# A minibinder for M-phase inducer phosphatase

The target is M-phase inducer phosphatase from Thelonectria olida.

Target sequence: MPDKAETHDPILPHFTKPNEIIPRITKETLVGVLNGSYGTLFSQIRIIDCRFQHEYNGGHIDQALNYDDDARLTEWLFGSPEGGATLIFHCEYSVCRAPRIAGVVRDYDRRLNIDCYPNLLYENIYILDGGYRDFFASYPAWCSPRGYIRMADGQYWTTGLRQRLDRLKGRKRSSRSAWSPESNSIPPLRLNNKNIRQRGQETEMELKYGRNCDY

Starting binder: SELEARADRVHERVAMLTYQVIENLAESLAERSEDEPIEEAERRDRKDARLVRLIIRLRKLDAEGGKNPSEERYQQLDKLLDEIEKVLNQ

Predicted structure:
Amino acid sequence: MPDKAETHDPILPHFTKPNEIIPRITKETLVGVLNGSYGTLFSQIRIIDCRFQHEYNGGHIDQALNYDDDARLTEWLFGSPEGGATLIFHCEYSVCRAPRIAGVVRDYDRRLNIDCYPNLLYENIYILDGGYRDFFASYPAWCSPRGYIRMADGQYWTTGLRQRLDRLKGRKRSSRSAWSPESNSIPPLRLNNKNIRQRGQETEMELKYGRNCDY
Amino acid sequence: SELEARADRVHERVAMLTYQVIENLAESLAERSEDEPIEEAERRDRKDARLVRLIIRLRKLDAEGGKNPSEERYQQLDKLLDEIEKVLNQ
Repeated sequence: MPDKAETHDPILPHFTKPNEIIPRITKETLVGVLNGSYGTLFSQIRIIDCRFQHEYNGGHIDQALNYDDDARLTEWLFGSPEGGATLIFHCEYSVCRAPRIAGVVRDYDRRLNIDCYPNLLYENIYILDGGYRDFFASYPAWCSPRGYIRMADGQYWTTGLRQRLDRLKGRKRSSRSAWSPESNSIPPLRLNNKNIRQRGQETEMELKYGRNCDY
Repeated sequence: SELEARADRVHERVAMLTYQVIENLAESLAERSEDEPIEEAERRDRKDARLVRLIIRLRKLDAEGGKNPSEERYQQLDKLLDEIEKVLNQ
């Protein structure tokens, strides 16, 4: 008998959506986790809020940790020799960000443990069905602060873009841009930097086609 | 109510497509390269500008819909979301 099978956390009540591999739990099941109905049987439970920081700061589920970026999350989860928690992922609606990030975590775990398949460090992972929006609507007492900020609210979408861009900026950013997401304006068409031939071509195209700014 | 359920479905769609636009724009802005052909760079810049215009329109329409919820308003939002999805797929 594998020792891991005898020491695993209990499996939460769950269901699977069509074409999804990672199981989902209901908001009622999560309340049971938070109120201690499952707590004495679990080694550790980690709730991962995959929303942007401004969304999390505007209100989040009690005890949830904010990780909007898969690279930062995998570094944390797999950088500890004492892993092996039950993970519950969510975002605003749990339809895009949380399924993607949970999938990255599962894929990384499988690659890291390929030689001992099917064993995983984080075997029990779940997605909170309905996300923070649905949870907050029913259980605001389990949220701190008691609030909800939409990712897509007109004043906050540029904050999300800034945060995502900052996460990516260790990659190929070839020029400093004067345009800012906070301006809520159309980014200008830009000359490609560092290329004299390209700079000449762009000037020619501007003369030939005018400034095609409507597009 | 039916209108509230309709609003929830539209707002979920708004969240999903807004995130996909954020991803697309952030990746485009982060990956600019001197080695890219000028025609490809211009096409990407046009796509980015189009997505920003659409998101600004979406924000205005979504804010107005919050004041005057209706099936007609949500149909207008869906139409704009369809256009955003089309541009994302170019």

However plausible they seem, the structures and binding effects described here are predictions, not measurements.

## The faces of helices 1 and 2

What does I56L do in the binder's helix 2? Predicted affinity is essentially unchanged, so the starting design remains the current lead. Ile56 has no stable target contact, and the similarly sized leucine only grazes target Trp157.

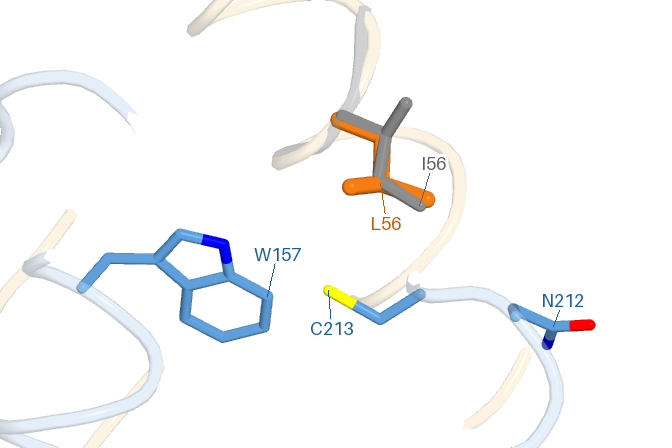
I56L, with the old binder overlaid on the new pose, shows the old side chain in gray, the new in orange and target Trp157, Asn212 and Cys213 in blue. Throughout, dashed lines are the polar contacts of just the one model drawn; only those that persist from model to model count as bonds in the text.

How does A15N+R59S fare? This variant is expected to be a stronger binder and becomes the current lead. In helix 1, Asn15 keeps alanine's contact with target Tyr93 and adds a hydrogen bond to target Glu92. In helix 2, Ser59 gives up arginine's packing but hydrogen-bonds to the target backbone at Gly154 as well as Ala152, and removes a positive charge beside target Arg150. Either swap could account for the gain.

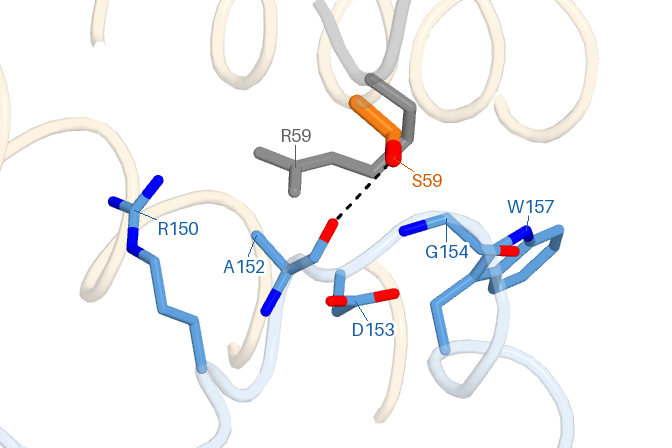
R59S is shown with target Arg150, Ala152, Gly154 and Trp157.

What follows from A26N+I56N? Predicted affinity decreases sharply. Ala26 nestles against target Arg164 and Leu165, whereas Asn26 instead bonds to the backbone of target Trp179. Ile56, which rests on target Trp157 in the current lead, gives way to an asparagine that hardly reaches it. Polar amides may suit these packing sites poorly.

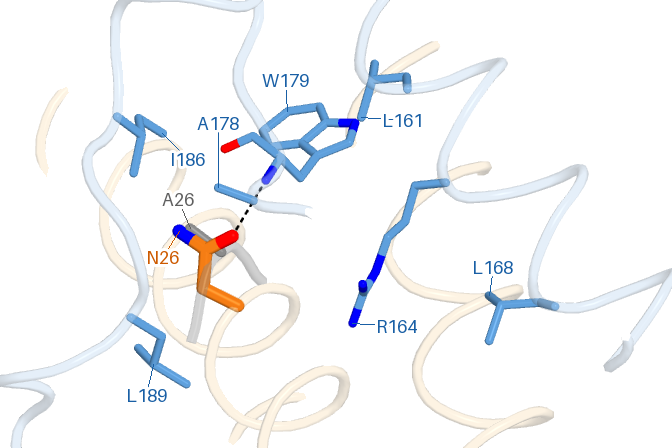
A26N appears among target Leu161, Arg164, Leu168 and Trp179.

## The middle of helix 1

How does I22M+I38L compare with the current lead? It is expected to be a much weaker binder. Ile22 sits against target Phe52, Met151 and Leu161; the longer, more flexible methionine trades Leu161 for Trp157. In helix 2, Leu38 loses isoleucine's contact with target Asn192, so both swaps may contribute.

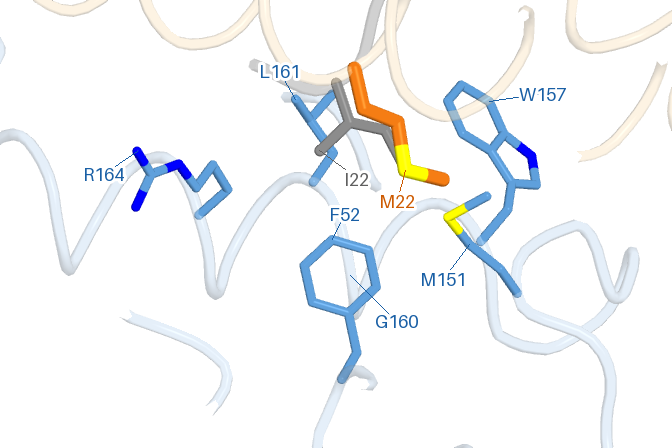
I22M is drawn with target Phe52, Met151, Trp157 and Leu161.

And I22V alone? The swap is predicted to be highly damaging. Valine keeps target Phe52 and Leu161 but exchanges Met151 for Trp157 as the binder shifts. It is just one carbon smaller, which suggests that this hydrophobic site depends on isoleucine's particular shape.

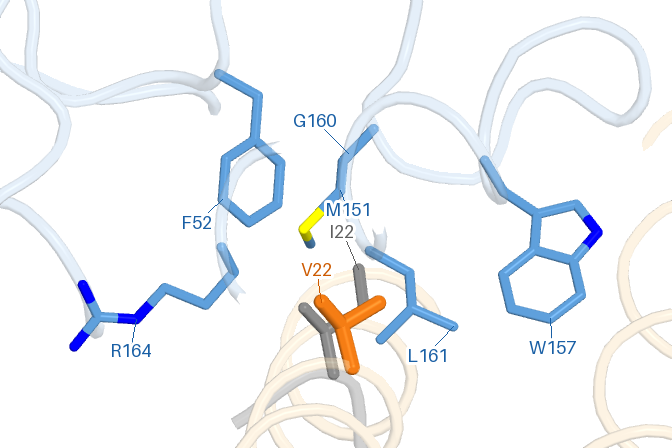
I22V is drawn with target Phe52, Met151, Trp157 and Leu161.

## Around the end of helix 1

What happens with P37I+R46H? The pair is predicted to be tolerated, and the current lead stays. Loop position 37 has no lasting target contact with either residue. In helix 2, His46 loses arginine's contact with target Leu189, which apparently matters little.

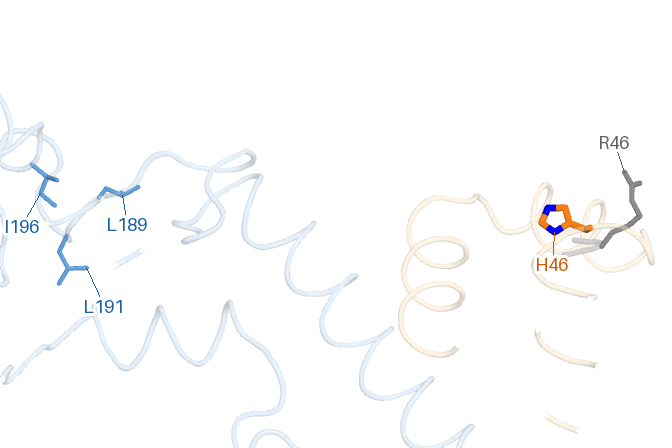
R46H is shown with target Leu189, Leu191 and Ile196.

Does shortening two acidic side chains with E31D+E34D matter? Predicted affinity holds about level, and neither swap is kept. Glu31 only brushes target Lys172, while Asp31 forms a salt bridge with it; loop position 34 stays out of contact. Packing lost at binder Leu29 and Val52 may offset the new bridge.

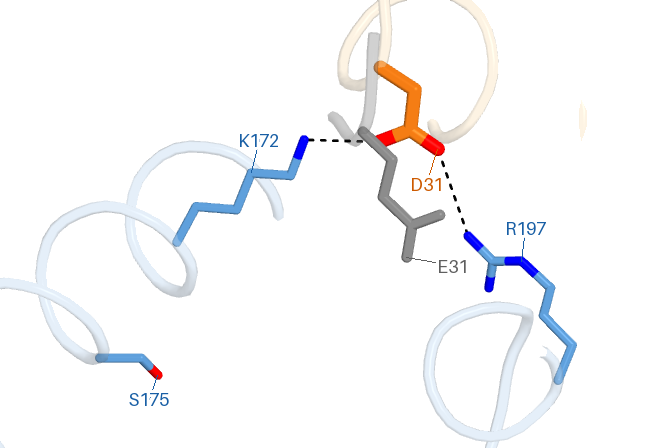
E31D appears with target Lys172, Ser175 and Arg197.

What is the effect of E23K+A30P? The variant is expected to be a far weaker binder. In the current lead, Glu23 forms a salt bridge with target Arg164, and Ala30 touches target Leu168. The variant cannot be placed reliably, but lysine plausibly repels that arginine, and proline, lacking a backbone amide hydrogen, may disrupt helix 1.

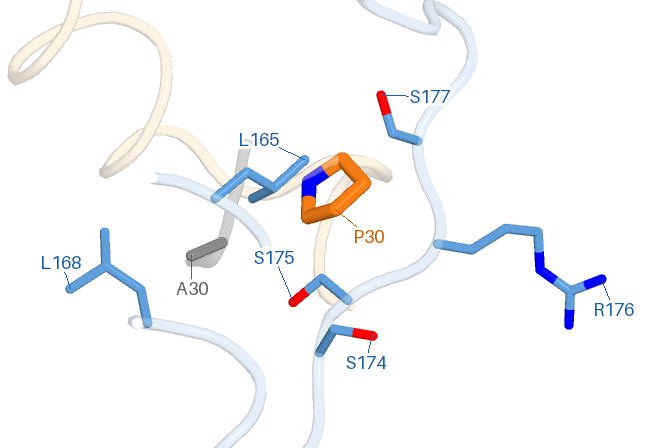
A30P is overlaid on the earlier design's pose, near target Leu165 and Leu168.

Where does R32M+E85R leave the design? Predicted affinity decreases. Loop residue Arg32 uses its backbone to hydrogen-bond to target Ser175, a link that Met32 lacks. Position 85 in helix 3 has no stable target contact either way. The lost bond may matter, though the contacts do not settle the cause.

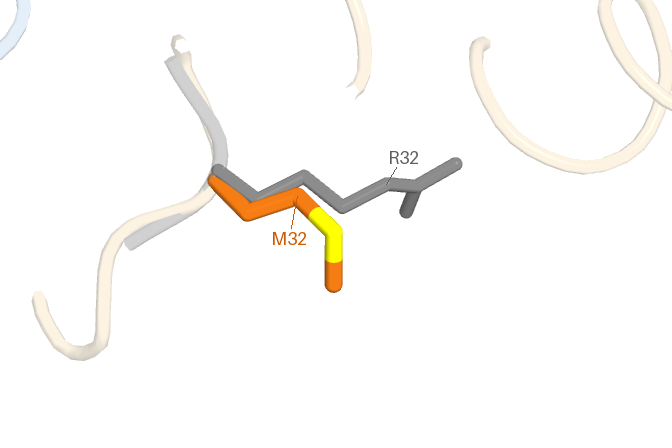
R32M is shown with the old binder overlaid on the new pose and no target residue near enough to draw.

## Helix 1 and the target's Tyr93 and Phe52 region

What does N15L+E39H bring? It is predicted to be severely damaging. No dependable pose emerges, but leucine's side chain cannot reproduce the hydrogen bond from Asn15 to target Glu92. Since Glu39 in helix 2 has no regular partner on the target, position 15 is the likelier cause.

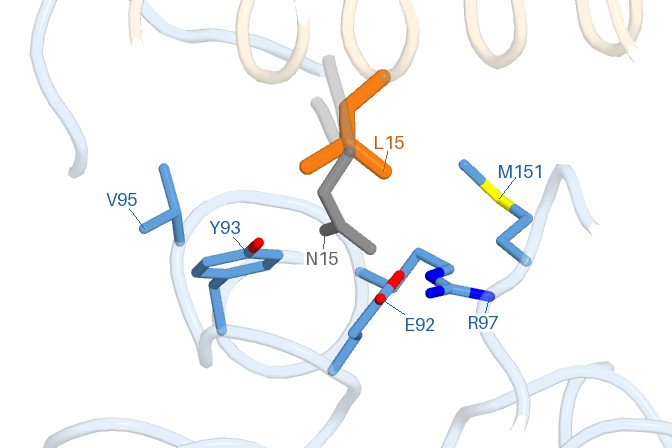
N15L is drawn with target Glu92, Tyr93 and Val95.

How does Y19V+I38L turn out? Predicted affinity decreases steeply. Tyr19 lies against target Phe52, Cys96, Arg97 and Met151 and hydrogen-bonds to target Arg100. Valine is probably too small to span that surface, although the variant's placement is uncertain and replacing Ile38, which touches target Asn192, may also cost something.

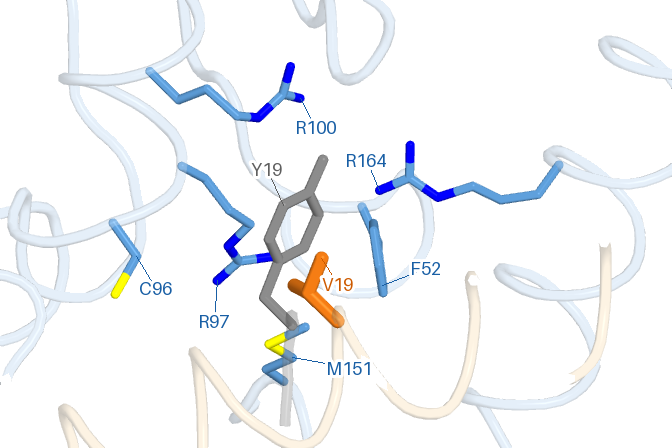
Y19V appears among target Phe52, Cys96, Arg97, Arg100 and Met151.

What about I22P+E40D? A much weaker binder is expected. It adopts a different pose, in which Pro22 touches target Leu161 and Arg164 but loses isoleucine's contacts with Phe52 and Met151. Proline may both bend the helix and underfill the site. Position 40 in helix 2 stays off the interface.

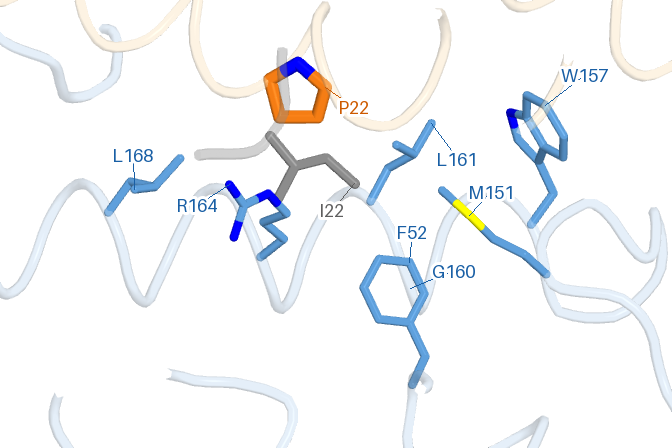
I22P is shown with target Phe52, Met151, Leu161 and Arg164.

What comes of Y19W+G66R? Predicted affinity increases, making this the current lead. Trp19 keeps tyrosine's packing partners and lies against target Arg100 instead of hydrogen-bonding to it. In helix 2, where glycine had no stable contact, Arg66 hydrogen-bonds to target Tyr93 and leans on target Arg150 despite their like charges. The broader ring, the longer reach or both may help.

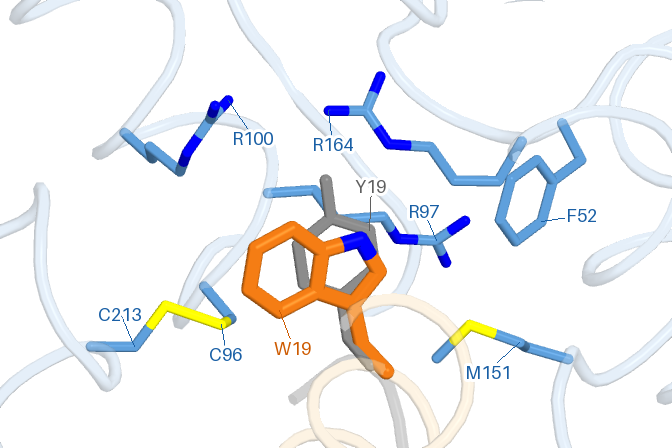
Y19W appears among target Phe52, Cys96, Arg97, Arg100 and Met151.

## Along the target from Trp157 to Lys172

How does the design respond to A30L? The swap is predicted to be tolerated but is not carried forward. Ala30 touches target Leu168 and makes a backbone hydrogen bond to target Lys172; leucine lies against both and against target Lys169. There seems to be room here, with little reward for filling it.

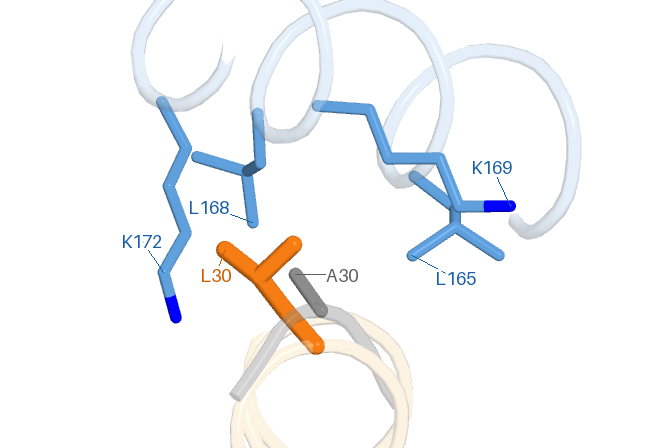
A30L is drawn with target Leu165, Leu168, Lys169 and Lys172.

What does I55Q do in helix 2? It is predicted to be advantageous and joins the current lead. Glutamine rests on target Trp157, as isoleucine did. The binder shifts, bringing its Ile22 onto target Arg164 and its Leu25 onto Trp157, while its Ile56 leaves that ring and its Ser59 loses the bond to target Gly154. The benefit may come from this resettling, since glutamine's own contacts do not explain it.

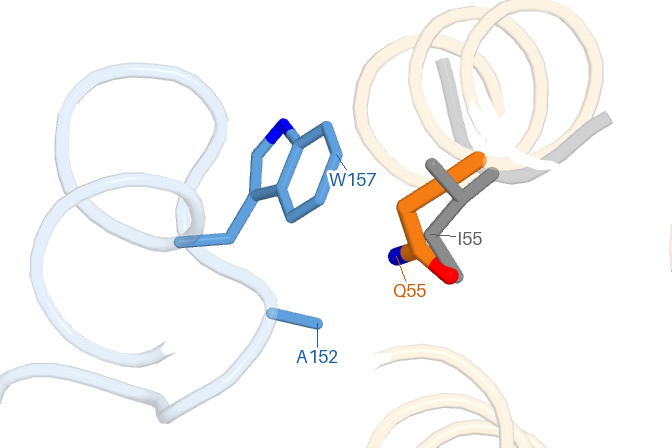
I55Q is shown with target Ala152 and Trp157.

## Around the target's Cys96 and Arg150 loops

Does M16V+R66Q make a difference? Predicted affinity barely moves, and the current lead stands. In helix 1, Val16 keeps methionine's contact with target Cys96 and adds Val95. Gln66 still touches target Arg150, shedding both the like-charge pairing and the hydrogen bond to target Tyr93, changes that may cancel.

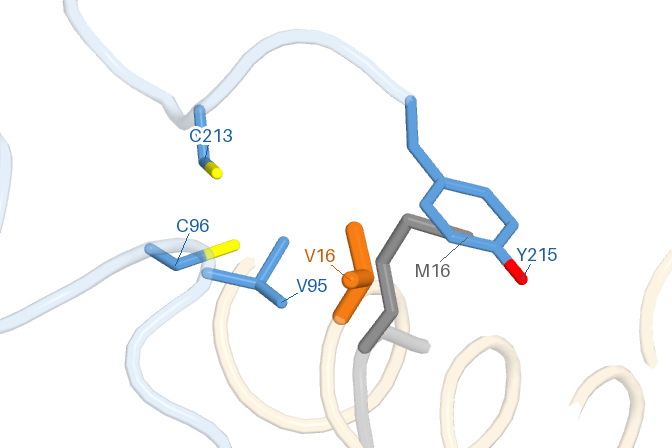
M16V appears with target Val95 and Cys96.

How does I22D+S59V fare? The pair is predicted to be very damaging. With no trustworthy pose, the explanation rests on the old contacts. Aspartate would put a charge in the largely hydrophobic site of Ile22, and valine lacks the hydroxyl with which Ser59 can bond to the backbone of target Ala152.

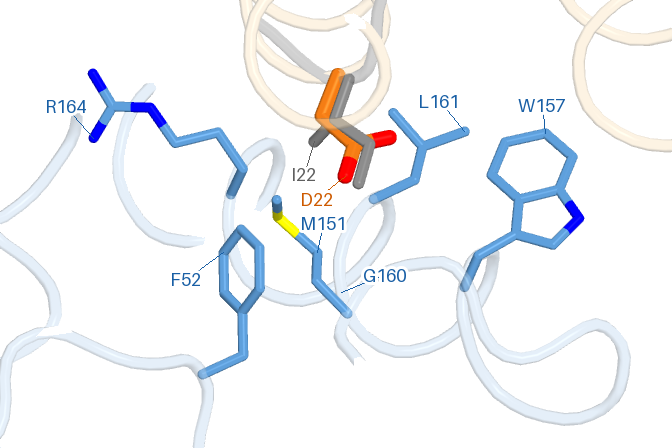
I22D is overlaid on the earlier design's pose, among target Phe52, Met151, Leu161 and Arg164.

What results from M16F+R66I? The variant is expected to bind about as well as the current lead and is not adopted. Phe16 touches target Cys96 as methionine does, while Ile66 retains target Arg150 without arginine's charge or its bond to target Tyr93. Both positions appear permissive.

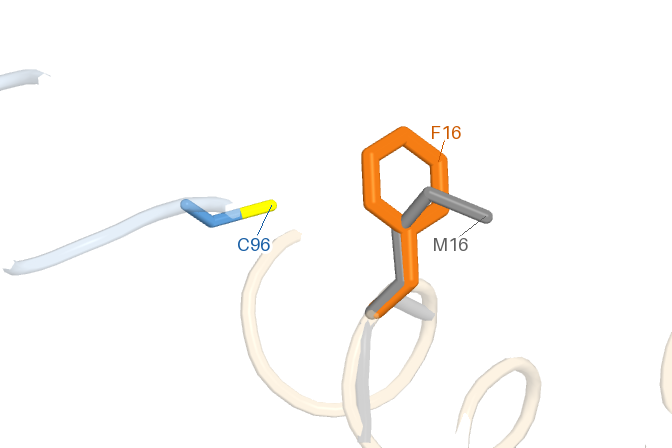
M16F is shown beside target Cys96, with the old binder overlaid on the new pose.

## The whole interface

The best design carries A15N+Y19W+I55Q+R59S+G66R. It is expected to be a far stronger binder than the starting design, and its interface is modelled with confidence.

Final binder: SELEARADRVHERVNMLTWQVIENLAESLAERSEDEPIEEAERRDRKDARLVRLQIRLSKLDAEGRKNPSEERYQQLDKLLDEIEKVLNQ

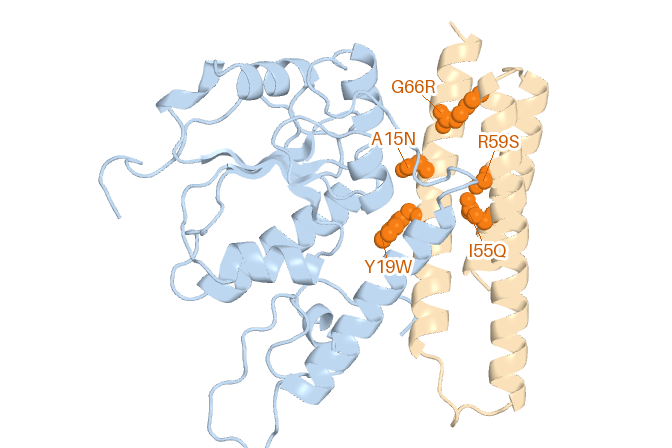
The final complex has the target in pale blue and the binder in pale orange, with side chains that differ from the start as orange spheres.

The predictions favor a binder whose helix 1 carries most of the packing. Position 19 suits a large aromatic ring against target Phe52, Cys96, Arg97 and Met151. Position 22 suits isoleucine: every variant replacing it fares far worse, though only valine is tried alone. Nearby, the favored design pairs binder Asn15 with target Glu92 and binder Glu23 with target Arg164, and keeps a small alanine at position 26.

On helix 2, the predictions favor glutamine at 55 beside target Trp157 and, in combination with Asn15, serine at 59 against the target backbone. Binder Asp62 retains its salt bridge with target Arg150, although no swap tests it. Binder positions 16 and 66 accept varied side chains, and 30 accepts leucine.

The changes to avoid, inferred mostly from paired swaps, are proline in helix 1, a hydrophobic replacement for Asn15, a small residue at 19, a different shape or a charge at 22, a positive charge at 23, and asparagines at 26 and 56 together.